Designing a minibinder for a nuclear transport factor 2 family protein

The target is a nuclear transport factor 2 family protein from Weeksellaceae.

Target sequence: MKTILNTLLLIILNFTGTFNAQKTPLDTLNYLKQFEINKAQYINKPLSILLNNMTAIKPKTHWGDSNPNNKNAVVSTMFNFCEKYYTFNNAITMRITWDISFPRSEVEFPQNNNNFYYTNEEKLFYQDKIVKDISVYRR

Starting binder sequence: SEEIEFQIKIVKAFMKMNIKLLKELKKSLKLLEQIRKYYKEEGKESEEDKRQVEESIKATKKQIFAVTISLILQTIVLIILIKNQ

Modelled complex:
């Protein structure tokens, strides 16, 4: 009995340990894509609701985007989820389109001061802005 | 005996880890299947992204199967240990 139990226990520990050690994390694009697919839950609501549900990852950088006919109004913000140096190759981007555009000057000072990194200042700036659309893609 | 009680604690700890892992794997699979459906309906995403999703679904299903088998074996071991306590 004891030898059989020890053998079974060792087999189970080895088996489960192997699979636990080999679990791969969900790819960033696939994780974030759920928020585009389920955007109805987040549209017309403050950005904080969306970000509070993104428990697995936080934005790293942010980049404002404007319409060509009014370059001073930020209509959408691209949030990137990799270090700044990776943004132009395989970066995963979440583009948030704002319900109400805001002047570029309102974000430009903290953005330049913080080298485009998403900090607590940026969180406070964006958290109450109303989301109109969510798009997730690989650049 | 104290040895059996210790083995019971170890098996219960691994079962708890595997139940958690199984829940997370099932959530991942559900999401991946939603993404696959979305890519099929929208048709905008790259062929590489579609391929990556299919590969992720296959890998996740294999992991779910393995964790499920491990839980079954752990349950059998736990029953034997409790019976011999």

Every structure here is computed, and every verdict on binding is predicted from those structures rather than measured.

The first mutant has glutamate in place of the binder's Ile35, which packs against target Asn30, Lys33 and Ile37, and asparagine in place of Asp49, which forms a salt bridge with target Arg138. Is it predicted to bind worse? Yes, far worse. No reliable placement emerges. Charging a hydrophobic contact and neutralizing a salt bridge could each be responsible. The starting design remains the parent.

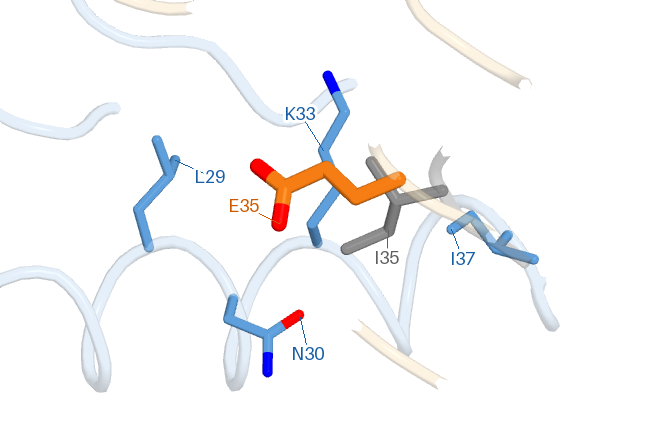
Glutamate in place of Ile35 near target Leu29, Asn30, Lys33 and Ile37, with the old side chain gray, the new one orange and the target's residues blue. Only one of the repeated predictions is pictured each time, with dashes for its possible hydrogen bonds; the text follows the consensus of the predictions, so the two can differ.

Next come alanine in place of the binder's Thr60, which has no steady contact, and proline in place of Ser70, which rests on target Phe15. Do they leave predicted binding intact? Yes, and they improve it. The binder shifts: Ala60 and Ser28 meet target Pro25, Pro70 grazes target Gly17, and Ala66 leaves target Phe19. Proline usually strains a helix, so it may alter the fit, but neither substitution can be credited alone. This mutant becomes the parent.

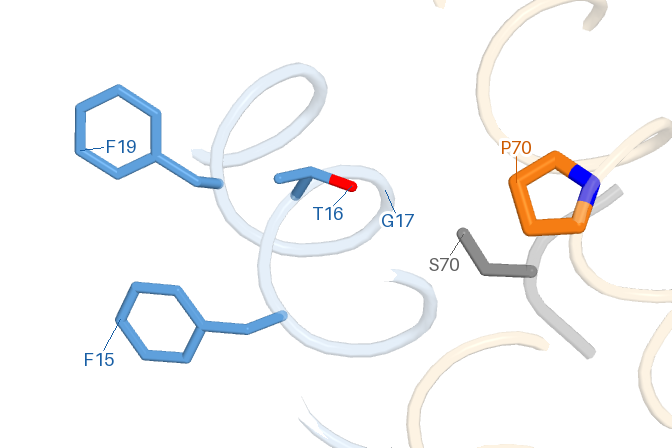
Proline in place of Ser70, with target Phe15, Thr16, Gly17 and Phe19.

The binder's Gln52 hydrogen-bonds to target Arg138, and Gln63 to the backbone of target Lys23. With tyrosine in place of Gln52 and threonine in place of Gln63, is binding expected to be tighter than the parent's? No, it is weaker. Tyr52 packs and hydrogen-bonds with target Asp27, while Thr63 finds no steady partner. Binder Ser28 leaves Pro25 and Asp49 loses its salt bridge, losses that probably outweigh the gain.

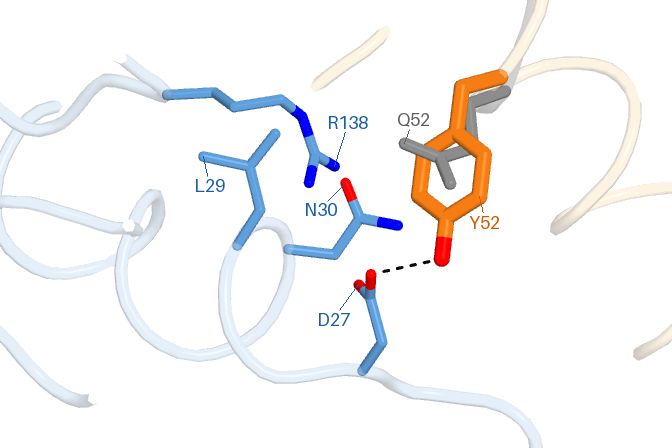
Tyrosine in place of Gln52, with target Asp27, Leu29, Asn30 and Arg138.

The binder's Leu32 lies against target Leu26 and Asn30. Is a mutant with valine in place of Leu32 predicted to bind worse? Yes, worse, and its position on the target is uncertain. Valine is shorter and less suited to a helix, so it may not fill leucine's space.

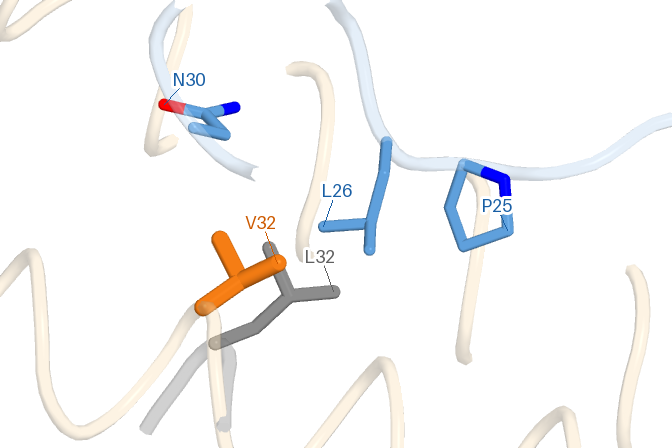
Valine in place of Leu32, with target Pro25, Leu26 and Asn30.

The neighboring Leu31 touches target Leu26 and Gln34. Does lysine in place of Leu31 leave modelled binding intact? No, it impairs it severely. The model settles on no dependable arrangement, plausibly because a charge is costly at this hydrophobic contact. The parent stands.

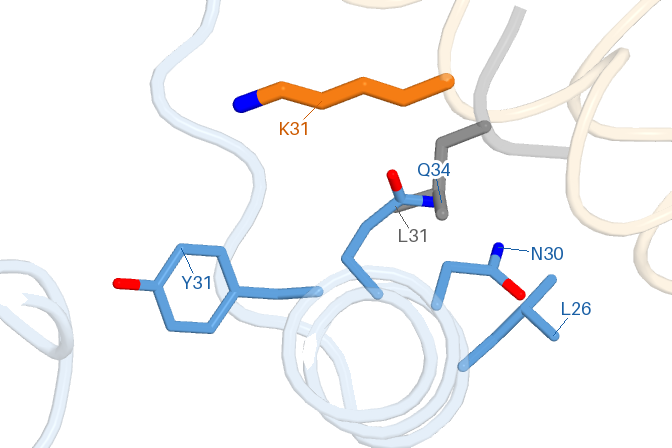
Lysine in place of Leu31, with target Leu26, Asn30, Tyr31 and Gln34.

The binder's Ser28 sits against target Pro25 and Leu26. Does aspartate in place of Ser28 give tighter predicted binding? Yes, it does. Asp28 keeps Leu26 and forms a salt bridge with target Lys23, on which binder Leu21, Glu24 and Leu25 now also pack. Securing this target loop seems to outweigh the loss of Leu31's contact with Leu26 and of the earlier hydrogen bonds from Gln52 and Gln63. This is the new parent.

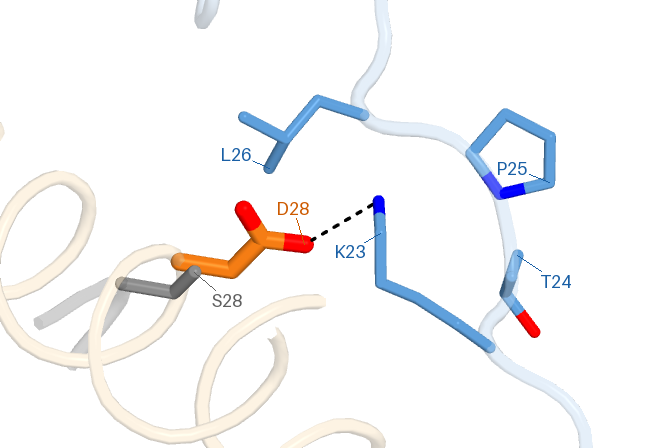
Aspartate in place of Ser28, with target Lys23, Thr24, Pro25 and Leu26.

The binder's Asn18 has no regular partner. With tyrosine in place of Asn18, is the mutant expected to bind worse? No, about equally. Tyr18 hydrogen-bonds to target Asn14, and binder Phe6, Ile10 and Gln63 gain contacts, while Asp28 stops packing on target Lys23. The added contacts bring no clear benefit, and the parent is kept.

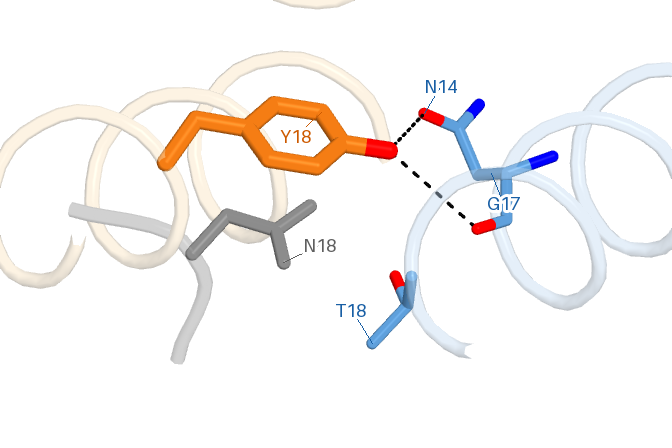
Tyrosine in place of Asn18, with target Asn14, Gly17 and Thr18.

Does histidine in place of the binder's Asp28, which touches target Leu26 and pairs with Lys23, preserve predicted binding? No, it weakens it greatly. His28 retains only Leu26, and binder Leu32 loses that same residue. A bulkier side chain with no negative charge probably suits this loop poorly.

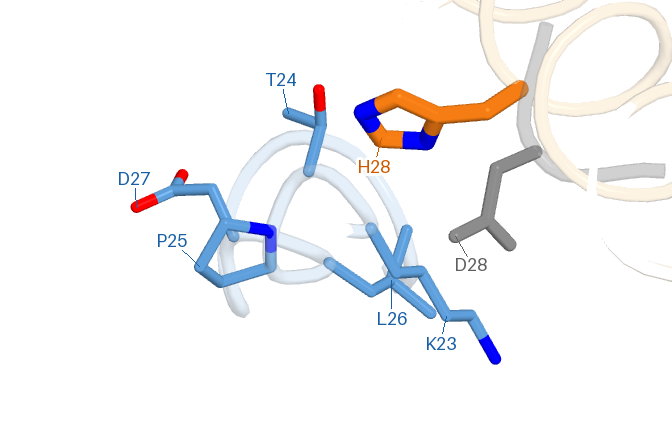
Histidine in place of Asp28, with target Lys23 through Asp27.

Neither Pro70 nor Gln74 of the parent now holds a steady contact. Do glutamate in place of Pro70 and tyrosine in place of Gln74 tighten modelled binding? No, it is essentially unchanged. Glu70 brushes target Phe19 and Tyr74 packs on target Thr16. This stretch appears tolerant, and proline seems dispensable here, but the parent stays.

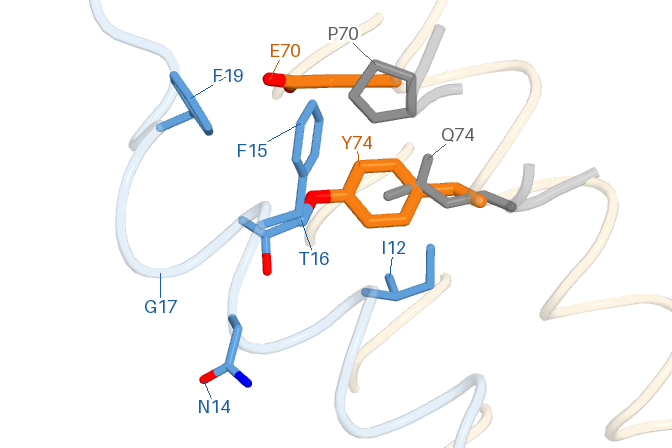
Glutamate in place of Pro70 and tyrosine in place of Gln74, with target Ile12, Asn14, Phe15, Thr16, Gly17 and Phe19.

The binder's Leu21 contacts target Ala21 and Lys23, and Leu32 still contacts target Leu26 and Asn30. Is a mutant with isoleucine in place of Leu21 and methionine in place of Leu32 predicted to bind worse? Yes, worse. Ile21 keeps only Ala21, Met32 keeps only Leu26, and binder Asp28 no longer packs on Lys23. Both replacements are hydrophobic, so shape is the likely problem.

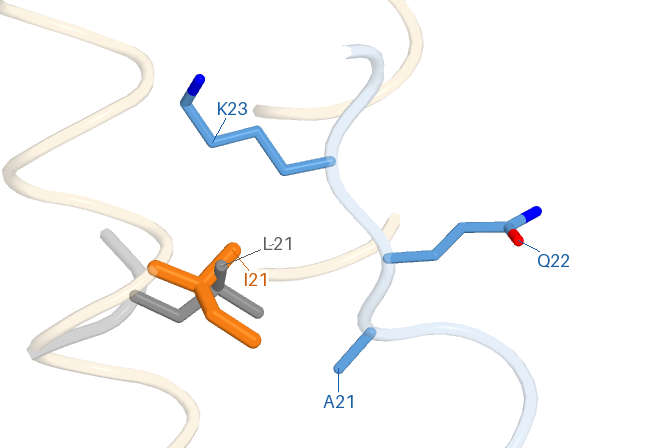
Isoleucine in place of Leu21, with target Ala21, Gln22 and Lys23.

Now take serine in place of the binder's unengaged Asn18, and tyrosine in place of Asp28, the partner of target Lys23 and Leu26. Is binding expected to stay intact? No, it suffers badly. The binder moves, with Ser18 skimming target Asn20 and Tyr28 hydrogen-bonding to target Asn30. Contacts return elsewhere, but the cluster around Lys23 dissolves. The histidine result makes position 28 the likelier cause.

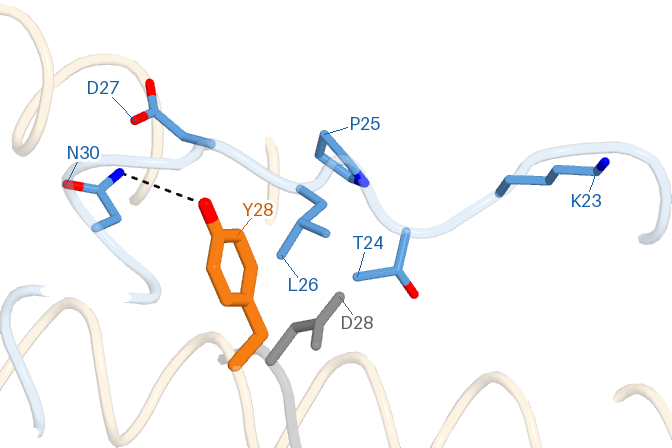
Tyrosine in place of Asp28, with target Lys23 through Asp27 and Asn30.

Another mutant has threonine in place of the binder's Leu32, which packs on target Leu26 and Asn30, and leucine in place of Gln63, which only skirts target Gln22, Lys23 and Thr24. Is it predicted to bind more tightly than the parent? No, far more weakly, with no trustworthy placement. Threonine is short and branched like valine, and polar too, so position 32 is suspect, though Leu63 may contribute.

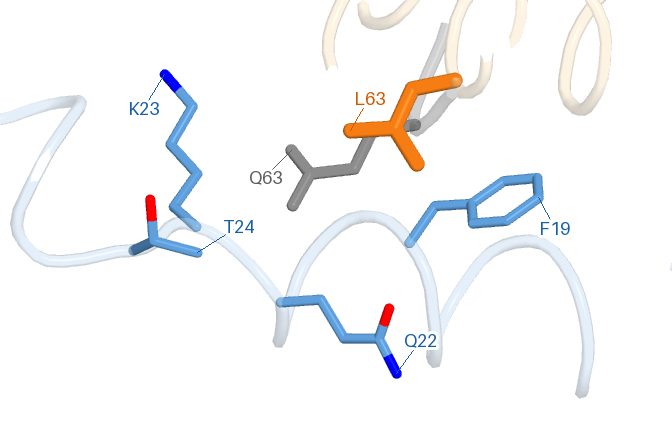
Leucine in place of Gln63, with target Phe19, Gln22, Lys23 and Thr24.

The parent's Met17 has no lasting contact, while its Leu31 rests on target Gln34. With asparagine in place of both Met17 and Leu31, is binding expected to be worse? Yes, much worse. Asn17 remains unengaged and Asn31 hardly reaches Gln34. As with lysine, losing a hydrophobic side chain at 31 probably hurts, although the change at 17 could also matter.

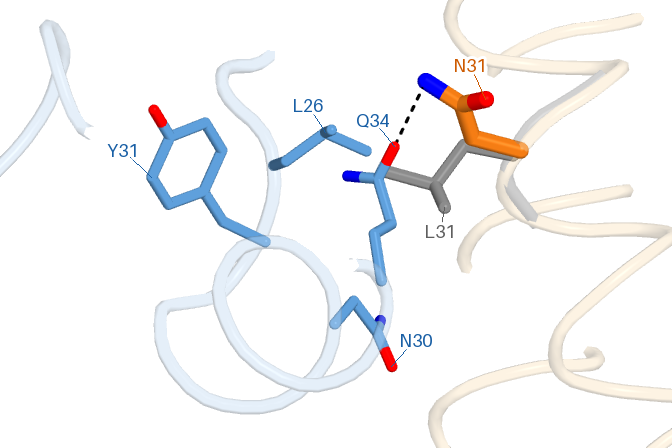
Asparagine in place of Leu31, with target Leu26, Asn30, Tyr31 and Gln34.

Does tyrosine in place of the same Leu31, against target Gln34, leave predicted binding intact? No, it impairs it. The ring packs on target Leu26, Asn30 and Gln34 and hydrogen-bonds to the backbone of the latter two, but binder Ile35 loses target Lys33 and Ile37. The extra bulk apparently gains contacts at a neighbor's expense, and the parent is retained.

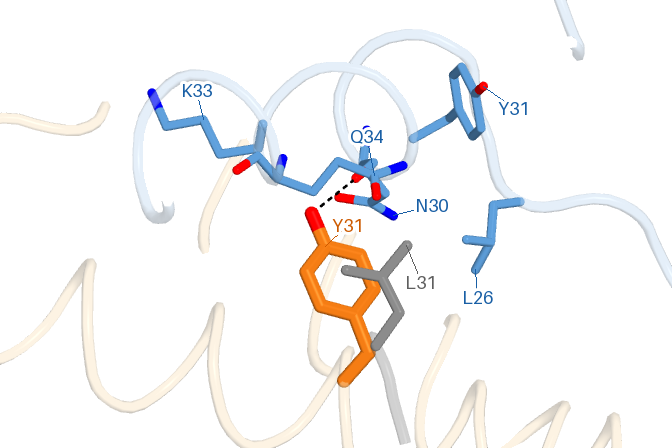
Tyrosine in place of Leu31, with target Leu26, Asn30, Tyr31, Lys33 and Gln34.

The binder's Ser56 just reaches target Asn30, and Gln63 lightly touches target Gln22, Lys23 and Thr24. Do asparagine in place of Ser56 and methionine in place of Gln63 give tighter modelled binding? Yes, they do. Asn56 hydrogen-bonds to target Asp27 and Asn30, and Met63 packs on target Phe19 and Pro25. The binder shifts, its Leu21 and Leu25 leaving Lys23 for that same hydrophobic patch. Both new side chains seem to match their surroundings, though their effects cannot be separated. This mutant becomes the parent.

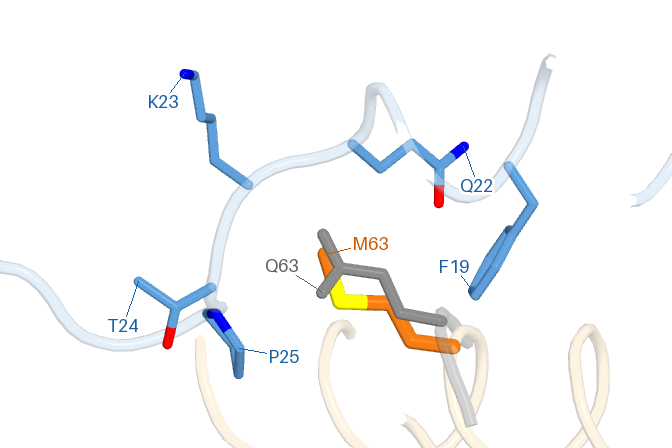
Methionine in place of Gln63, with target Phe19 and Gln22 through Pro25.

The binder's Asp49 touches target Leu29 and pairs with Arg138, while Met63 lies on target Phe19 and Pro25. With methionine in place of Asp49 and isoleucine in place of Met63, is the mutant predicted to bind worse? Yes, far worse, and no convincing complex forms. Methionine cannot make the salt bridge and isoleucine has less reach, so either may be to blame.

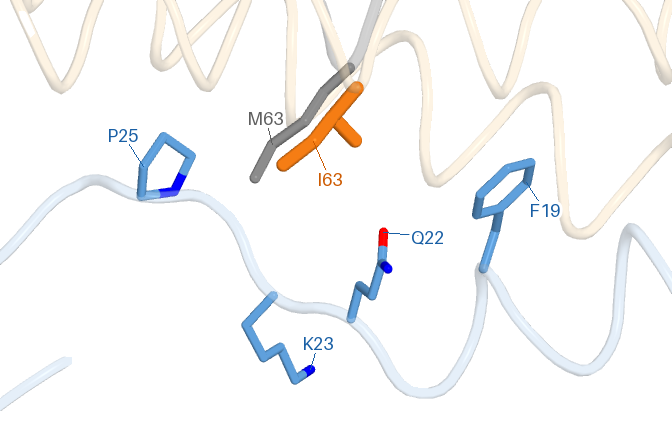
Isoleucine in place of Met63, with target Phe19, Gln22, Lys23 and Pro25.

The best design is therefore the last parent, carrying Asp28, Asn56, Ala60, Met63 and Pro70. It is predicted to bind far better than the start, with a confidently modelled interface.

Final binder sequence: SEEIEFQIKIVKAFMKMNIKLLKELKKDLKLLEQIRKYYKEEGKESEEDKRQVEENIKAAKKMIFAVTIPLILQTIVLIILIKNQ

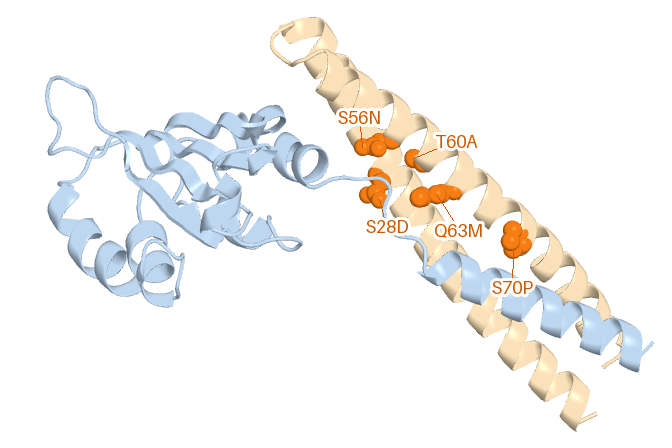
The final complex, with the target pale blue, the binder pale orange and the side chains that differ from the start as orange spheres.

The predictions favor a binder that meets target Leu26, Asn30, Lys33, Gln34 and Ile37 with closely fitted aliphatic side chains: leucine at 31 and 32 and, on less direct evidence, isoleucine at 35. At 28 they favor aspartate, which finally hydrogen-bonds to target Thr24 and packs on Pro25 and Leu26, so its benefit may not rest on the Lys23 salt bridge alone.

Paired substitutions support hydrophobic cover for target Phe19 and Pro25, with methionine at binder position 63 and alanine at 60, along with asparagine at 56 for target Asp27 and Asn30. They also suggest keeping the binder's Asp49 opposite target Arg138. Binder positions 18, 70 and 74 appear more forgiving.

The predictions disfavor charged, polar or oversized residues at binder position 31, short branched ones at 32 and rings at 28, as well as new contacts that displace well-fitted neighbors.